# Editing an antibody Fv against a bacterial NifU family protein

The target is a bacterial SUF system NifU family Fe-S cluster assembly protein.

Target sequence: MPLDDLYREVIVDHYNSPRNFGKPEKWDIMVEGKNPVCGDEIAIYLTVKNDVVSECHFEGKGCSISIASASVMTESLIGKSLDEVRVILSDFHQLLRGEVCQRCEQYSDAIAFQGVTKFPVRVKCALLAWKTLEGAIPDGDTHQV

Starting Fv, with VH and VL each numbered sequentially from its first residue: VH: DVQLQESGPSLVKPSQTLSLTCSVTGDSITSQGWSWIRKFPGNRLEYMGYVDDEGRTYYNPSLKSRISITRDTSKNQYYLDLNSVTTEDTATYYCANLPLEYWGQGTLVTVSA VL: DIVLTQSPATLSVTPGNSVSLSCRASQSIINDLHWYQQKSHESPRLLIKFASTRESGIPSRFSGSGSGTDFTLSINSVETEDFGMYFCQQSLEEPFTFGGGTKLEIK

Folding the sequences together gives this model.
Amino acid sequence: MPLDDLYREVIVDHYNSPRNFGKPEKWDIMVEGKNPVCGDEIAIYLTVKNDVVSECHFEGKGCSISIASASVMTESLIGKSLDEVRVILSDFHQLLRGEVCQRCEQYSDAIAFQGVTKFPVRVKCALLAWKTLEGAIPDGDTHQV
Amino acid sequence: DVQLQESGPSLVKPSQTLSLTCSVTGDSITSQGWSWIRKFPGNRLEYMGYVDDEGRTYYNPSLKSRISITRDTSKNQYYLDLNSVTTEDTATYYCANLPLEYWGQGTLVTVSA
Amino acid sequence: DIVLTQSPATLSVTPGNSVSLSCRASQSIINDLHWYQQKSHESPRLLIKFASTRESGIPSRFSGSGSGTDFTLSINSVETEDFGMYFCQQSLEEPFTFGGGTKLEIK
């Protein structure tokens, strides 16, 4: 399947059937983000047990790309340590810069978002959830691969 | 509040370059992206292109290499240049922010000998 | 390019009645559909973004619905100030495209 077709198919799937959508009853970390370019808004909720993300939920209003990207992110992060989360967030940023991301095939449908690079205004939509969460994770080696 | 104002000539001769300026007030031009749109006689709207908050551009393939969008951050302005115009480029030209939430008032440009 | 087809081309209505305007996309645009109003001698005004989200300051008599290929703008109890042109616009895929418009006029 051509990358453009995969990208479109992933957006439709994750928008219509968003994974982990909705505000949970409990969380350890909550962060909100807004995309000034397209006006998207998103909230991300994490539950962390023994340094591992046990739950990841999101809510949002906005374009289909931001919603679908957040859905993919939640699937990519569950079961990961916070150190692994930092790597995943950095890898996705590399993918959307057009760089080769060897590990991105492991992150749910994230590889399909490479197709957003053809639409420069939409890169910020696709990054919204990932950058929002990056700002909320305690400082360390968040920018290392 | 963000305000946009188009300025430039109202009459351009065929084969010349149409050059328009959009002056932005109430926000920095680098805080978001900015668009050019035109409305032809008969109420047909065409998205022409944009410059994003990082200075990258997109141009509608229908305009091919005739279009250029640039900005001057020190003047808080961005610009449209449309080369080799014909009478088919007669339209009202609008500037707007990238998501098309705020529009200028529009300026009619007539291409005529 | 994604083609947006608006119908009807013209809609005549007596103030106080409710109307619905249609926009159909040539392929799925999911929810990336926006509605604009343009009155004579004015620039376009954003009414509804992302199919159903009303822009700040827009009266509650305007509402949007739909997803995929079929979208509707509804105006409950049309007021005299509502007459003019209405356009839909998609932002899923560049180039962004507009519908041909629906003219709302007094009957």

All structures and binding effects described here were predicted by computation, and none was measured.

## 1. Mutant VH G33A

Predicted affinity increased with VH G33A. In CDR-H1, G33 had made no consistent contact with the target, whereas the new methyl group just reached V37 in a target loop. A small nonpolar group suits a valine neighbor, and alanine also restricts a backbone that glycine leaves flexible. Either effect may have helped, although so light a contact was not a full explanation. This mutant became the running best.

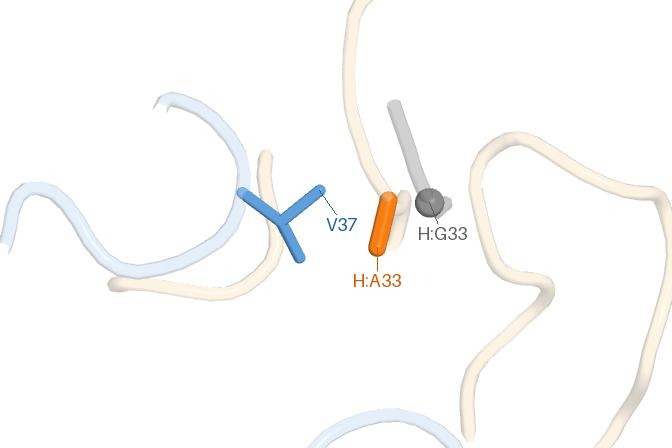
VH G33A is shown beside target V37, with the old side chain in gray, the new one in orange and target residues in blue. These views use one predicted model apiece and draw its polar contacts as dashes; the text follows the consensus of the predictions, so the two can differ.

## 2. Mutant VL I30E

VL I30E was predicted to diminish binding sharply. I30, in CDR-L1, had rested against target I11, V12, Y15 and S64, a largely hydrophobic patch on helices. With glutamate there, the model could not place the Fv reliably, so no new contacts could be described. The likely problem was the cost of putting a carboxylate where a nonpolar side chain had been sheltered from water. The edit was dropped.

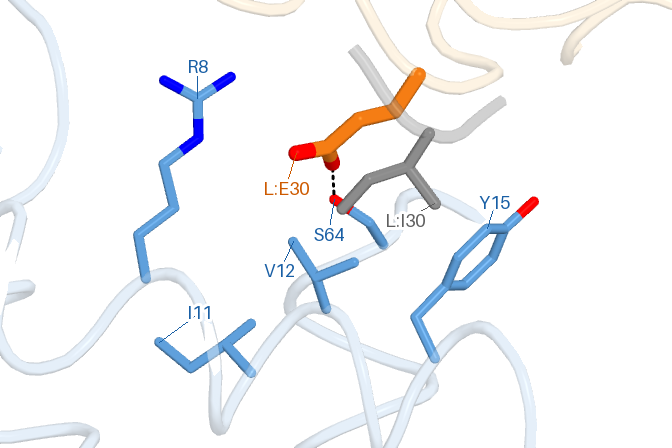
VL I30E is shown with target R8, I11, V12, Y15 and S64.

## 3. Mutant VL E94W

With VL E94W, predicted affinity decreased. E94, in CDR-L3, had lain against target F119 and formed a salt bridge with target R122. Tryptophan kept the F119 contact but had no charge to offer the arginine. Elsewhere, VL N31 gained packing against target S64. The result suggested that the charge pair was worth more than an aromatic partner for F119, and E94 was retained.

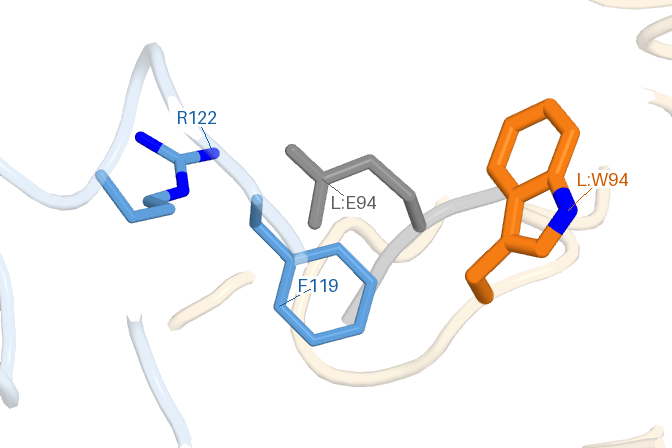
VL E94W is shown with target F119 and R122.

## 4. Mutant VL N31H

VL N31H was predicted to boost binding. In the running best, this CDR-L1 asparagine had packed against target Y15 and hydrogen-bonded to it. Histidine preserved both interactions, while also contacting target S64 and hydrogen-bonding to the backbone of target G62. Its compact, polar ring seemed well suited to lying against a tyrosine while reaching a nearby backbone.

Other parts of the interface changed too: VH Y50 gained a hydrogen bond to the backbone of target V121, VH Y58 met target F119, and VL E94 packed against target R122. Some of the benefit may therefore have come from better seating of the whole Fv. The edit joined VH G33A in the running best.

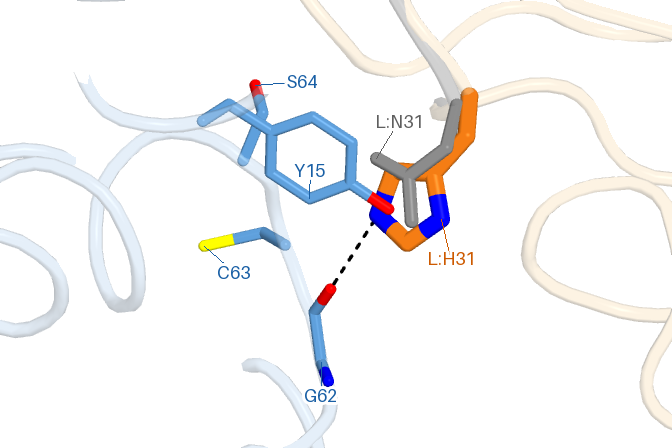
VL N31H is shown with target Y15, G62, C63 and S64.

## 5. Mutant VL E94D

Predicted affinity was essentially unchanged by VL E94D. The shorter acid in CDR-L3 kept the salt bridge to target R122 and the contact with target F119, giving up only its packing against the arginine. Taken with the tryptophan result, this suggested that negative charge mattered more here than side-chain length. The running best kept glutamate.

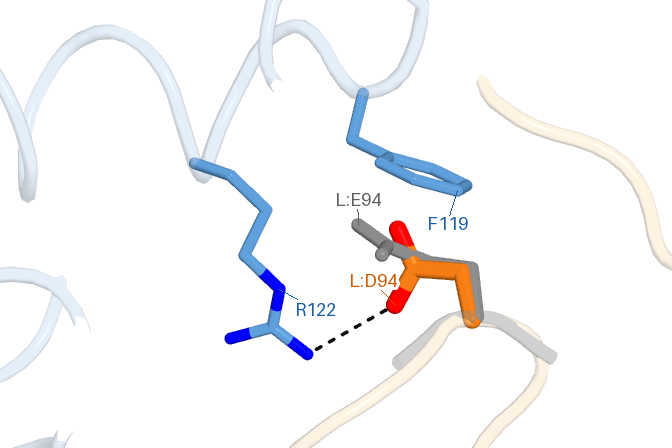
VL E94D is shown with target F119 and R122.

## 6. Mutant VH D52L + VL H31W

The combination VH D52L + VL H31W caused a large decrease in predicted affinity. In CDR-H2, D52 had only grazed target P120 and V121, and leucine settled against P120. In CDR-L1, tryptophan retained histidine's contacts with target Y15, S64 and the G62 backbone and reached target I67, but it lost the hydrogen bond to Y15.

Next door, VL I30 came away from target I11 and V12. New packing of VH A33, VH P99 and VL D32 against target V37, C38 and C63, respectively, did not compensate. The bulky indole may have displaced I30 from its patch, but neither edit was tested alone, so the loss could not be assigned to one. Both were discarded.

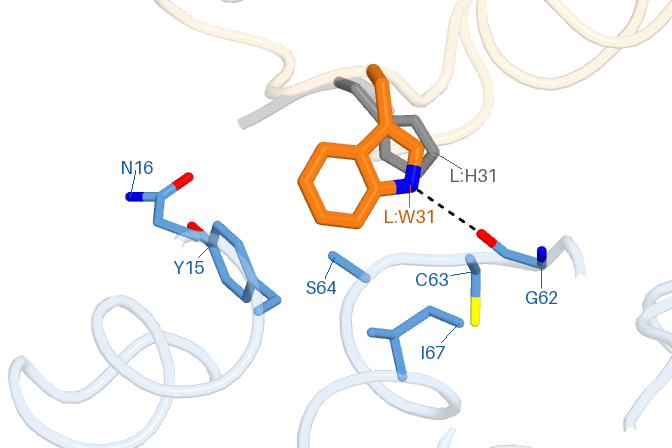
VL H31W is shown with target Y15, N16, G62, C63, S64 and I67.

## 7. Mutant VH D52W

VH D52W was predicted to diminish binding. Where aspartate had sat at the fringe of target P120 and V121, tryptophan pressed against both, as well as target V37 and K124. However, its CDR-H2 neighbors D53 and D54's predecessor at that position, E54, lost their salt bridges to K124, and VH R56 lost contact with P120. The large ring apparently gained its own packing at the expense of the surrounding loop's interactions. D52 stayed.

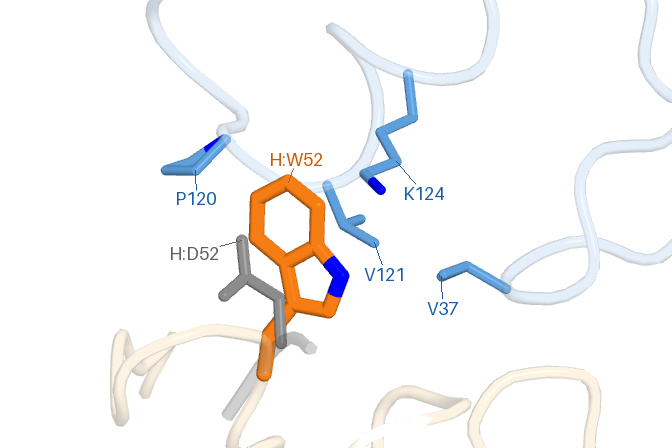
VH D52W is shown with target V37, P120, V121 and K124.

## 8. Mutant VH D53K

Predicted affinity decreased when VH D53K reversed a charge in CDR-H2. Aspartate had formed a salt bridge with target K124, while lysine merely brushed target V37. VL F96 gained a contact with target R122. Losing the ion pair and bringing a positive charge near K124 probably outweighed that gain, and the edit was not kept.

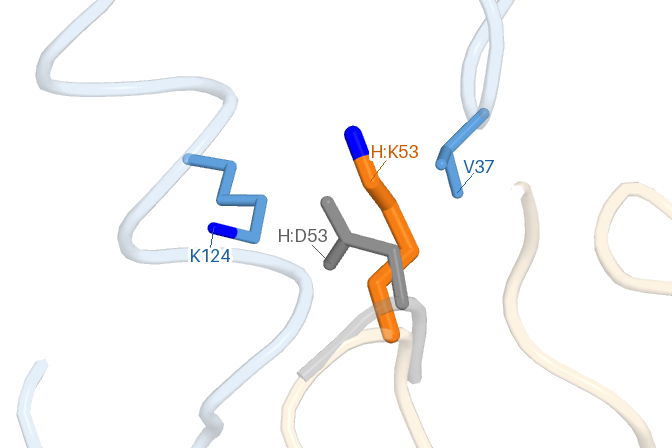
VH D53K is shown with target V37 and K124.

## 9. Mutant VH D53N + VL L92F

Together, VH D53N + VL L92F were predicted to diminish binding. Asparagine contacted target V37 and still reached target K124, but through a neutral hydrogen bond in place of the salt bridge. In CDR-L3, L92 had hydrogen-bonded through its backbone to target R122. Phenylalanine lost that bond and made only glancing contacts with target R8, I11, S64 and R122.

Each edit thus weakened or removed a polar interaction, and either could have been responsible. The result was consistent with a preference for an acid at VH 53, without isolating it. Neither edit was carried forward.

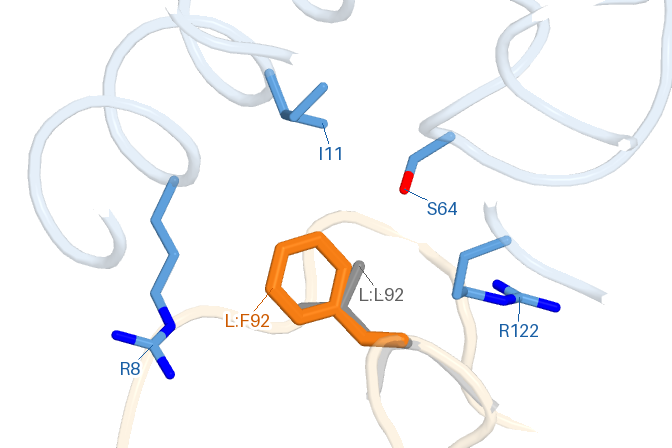
VL L92F is shown with target R8, I11, S64 and R122.

## 10. Mutant VH Y50H

VH Y50H led to a decrease in predicted affinity. This CDR-H2 tyrosine had both packed against target V121 and hydrogen-bonded to its backbone. Histidine kept only the packing, probably because it could not reach as far as the tyrosine hydroxyl.

VH R56, VH Y58 and VL E94 also lost their packing against target P120, F119 and R122, respectively. Contacts appeared between VH P99 and target C38, VL L92 and target I65, and VL E93 and target F119, suggesting a less favorable shift across the interface. Tyrosine was retained.

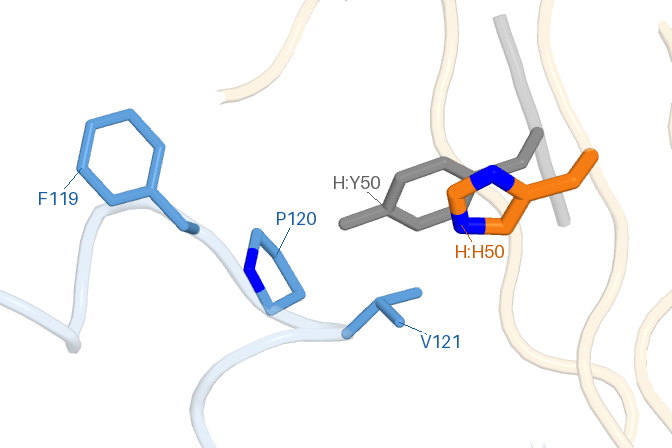
VH Y50H is shown with target F119, P120 and V121.

## 11. Mutant VH S31V

VH S31V had no appreciable effect on predicted affinity. Serine in CDR-H1 had skimmed target P36, and valine skimmed both P36 and V37. The position seemed too peripheral for a little extra hydrophobic surface to count. The running best was unchanged.

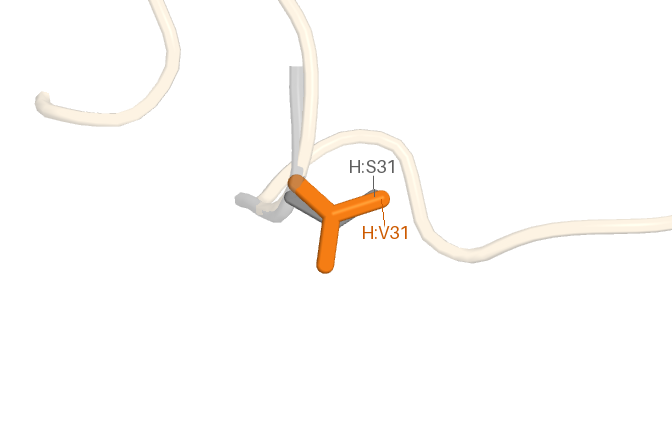
VH S31V is shown with no target residue close enough to be drawn.

## 12. Mutant VH E54D + VH P99K

Predicted affinity increased with VH E54D + VH P99K. In CDR-H2, the shorter acid preserved the salt bridge to target K124. In CDR-H3, proline had made only marginal contact with target V37, whereas lysine lay against target C38. Meanwhile, VL H31 lost its packing against target S64.

Lysine's long, flexible chain may have fitted the target loop better, and aspartate may have held the existing salt bridge with less conformational cost. Their contributions could not be separated, and both entered the running best.

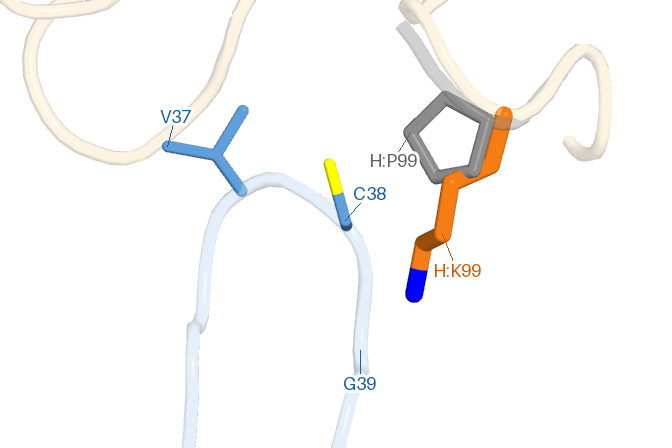
VH P99K is shown with target V37, C38 and G39.

## 13. Mutant VL F96E

Predicted affinity held about level with VL F96E. Phenylalanine in CDR-L3 had scarcely reached target R122, and glutamate formed a salt bridge with it. VL Q27 also gained contact with target R8, but the backbone of VL L92 lost its hydrogen bond to R122. The arginine, already paired with VL E94, appeared to have exchanged one partner for another with no net benefit. The edit was not adopted.

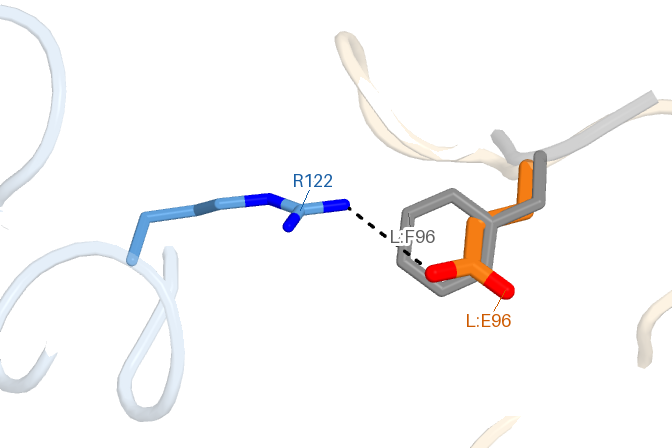
VL F96E is shown with target R122.

## 14. Mutant VL E94D + VL F96E

VL E94D + VL F96E likewise left predicted affinity about the same. D94 reproduced glutamate's packing against target F119 and R122 and its salt bridge, while E96 again paired with R122. VL Q27 and the backbone of VL S28 engaged target R8, and VL H31 regained target S64, but the VL L92 backbone bond to R122 was again lost. Shortening one acid evidently did not make an additional acid useful. Neither edit was kept.

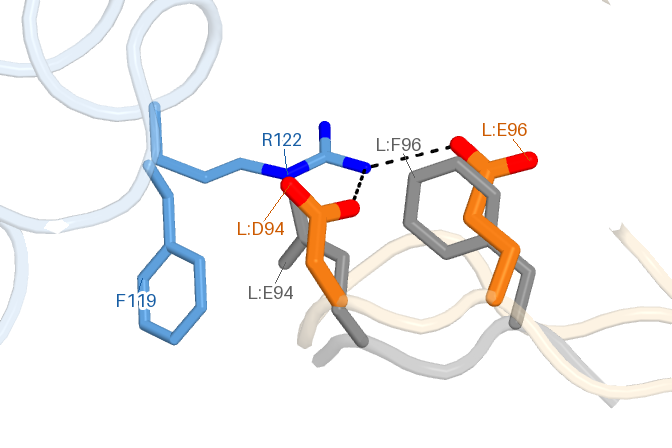
VL E94D + VL F96E are shown with target F119 and R122.

## 15. Mutant VL A51V

VL A51V was predicted neither to boost nor to diminish binding noticeably. Neither alanine nor valine at this CDR-L2 position made lasting contact with the target. VL H31 recovered its packing against target S64, which appeared to matter little on its own. Alanine remained.

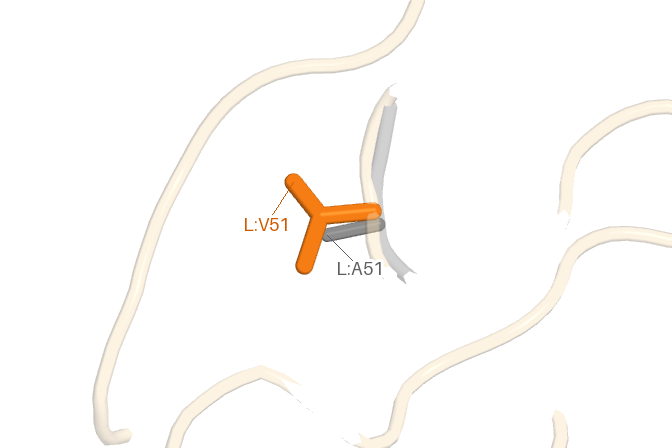
VL A51V is shown with no target residue close enough to be drawn.

## 16. Mutant VH S31P + VH L98K

Predicted affinity decreased steeply with VH S31P + VH L98K. In CDR-H1, proline stayed in the same faint contact with target P36 and V37 as serine. In CDR-H3, L98 had spanned target V37 and V121, but lysine held only V121. VH D53 also lost V37, and the backbones of VL S91 and L92 lost their hydrogen bonds to target R122, although VL H31 regained target S64.

A charge between the valines was the more plausible cause, especially since VH 31 had tolerated valine. Proline could nevertheless have distorted CDR-H1, and the edits were not tested separately. Both were dropped.

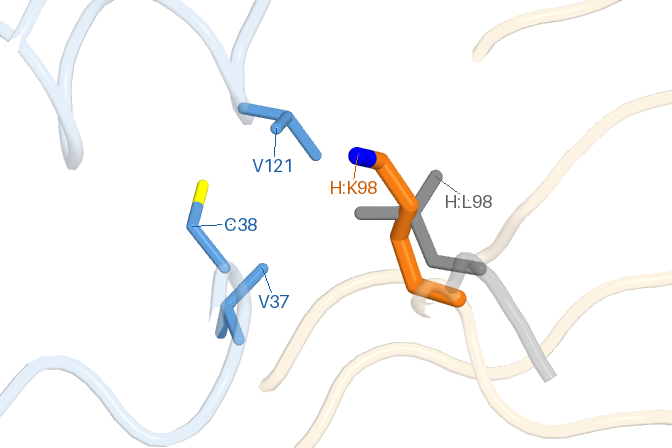
VH L98K is shown with target V37, C38 and V121.

## The best design and what the target favors

The best design was mutant 12, carrying VH G33A + VH E54D + VH P99K + VL N31H. Its interface was modelled with confidence, and its predicted affinity had increased greatly over the start.

Final Fv: VH: DVQLQESGPSLVKPSQTLSLTCSVTGDSITSQAWSWIRKFPGNRLEYMGYVDDDGRTYYNPSLKSRISITRDTSKNQYYLDLNSVTTEDTATYYCANLKLEYWGQGTLVTVSA VL: DIVLTQSPATLSVTPGNSVSLSCRASQSIIHDLHWYQQKSHESPRLLIKFASTRESGIPSRFSGSGSGTDFTLSINSVETEDFGMYFCQQSLEEPFTFGGGTKLEIK

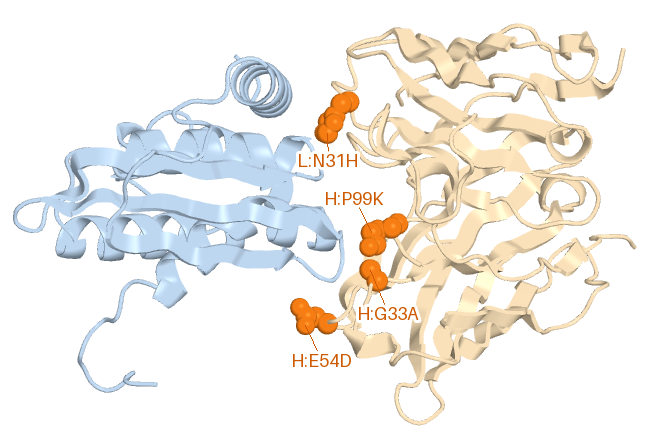
The final complex is shown with the target in pale blue, the binder in pale orange and side chains that differ from the start as orange spheres.

The predictions favored nonpolar side chains on the target's hydrophobic patches: VL I30 against I11, V12 and Y15, and probably VH L98 between V37 and V121. They also favored rings able to pack and hydrogen-bond at once, with VL H31 at target Y15 and G62, and VH Y50 at target V121. Alanine was preferred to glycine at VH 33, and VH K99 against target C38 was favored as part of a pair with VH D54.

The target's basic residues were best met by acids: VH D53 and D54 at K124, and either glutamate or aspartate at VL 94 for R122, which also bonded to the backbones of VL S91 and L92. VL E93 paired with target R8, VL D32 hydrogen-bonded to target S64, and VL F50 covered target G62 and C63, though these positions were never varied.

The predictions argued against charges on the hydrophobic patches, against removing the acids that faced K124 and R122, and against bulk that disturbed neighbors, as at VH 52 and possibly VL 31. An extra acid near R122, or valine at the peripheral VH 31 or VL 51, brought no predicted gain.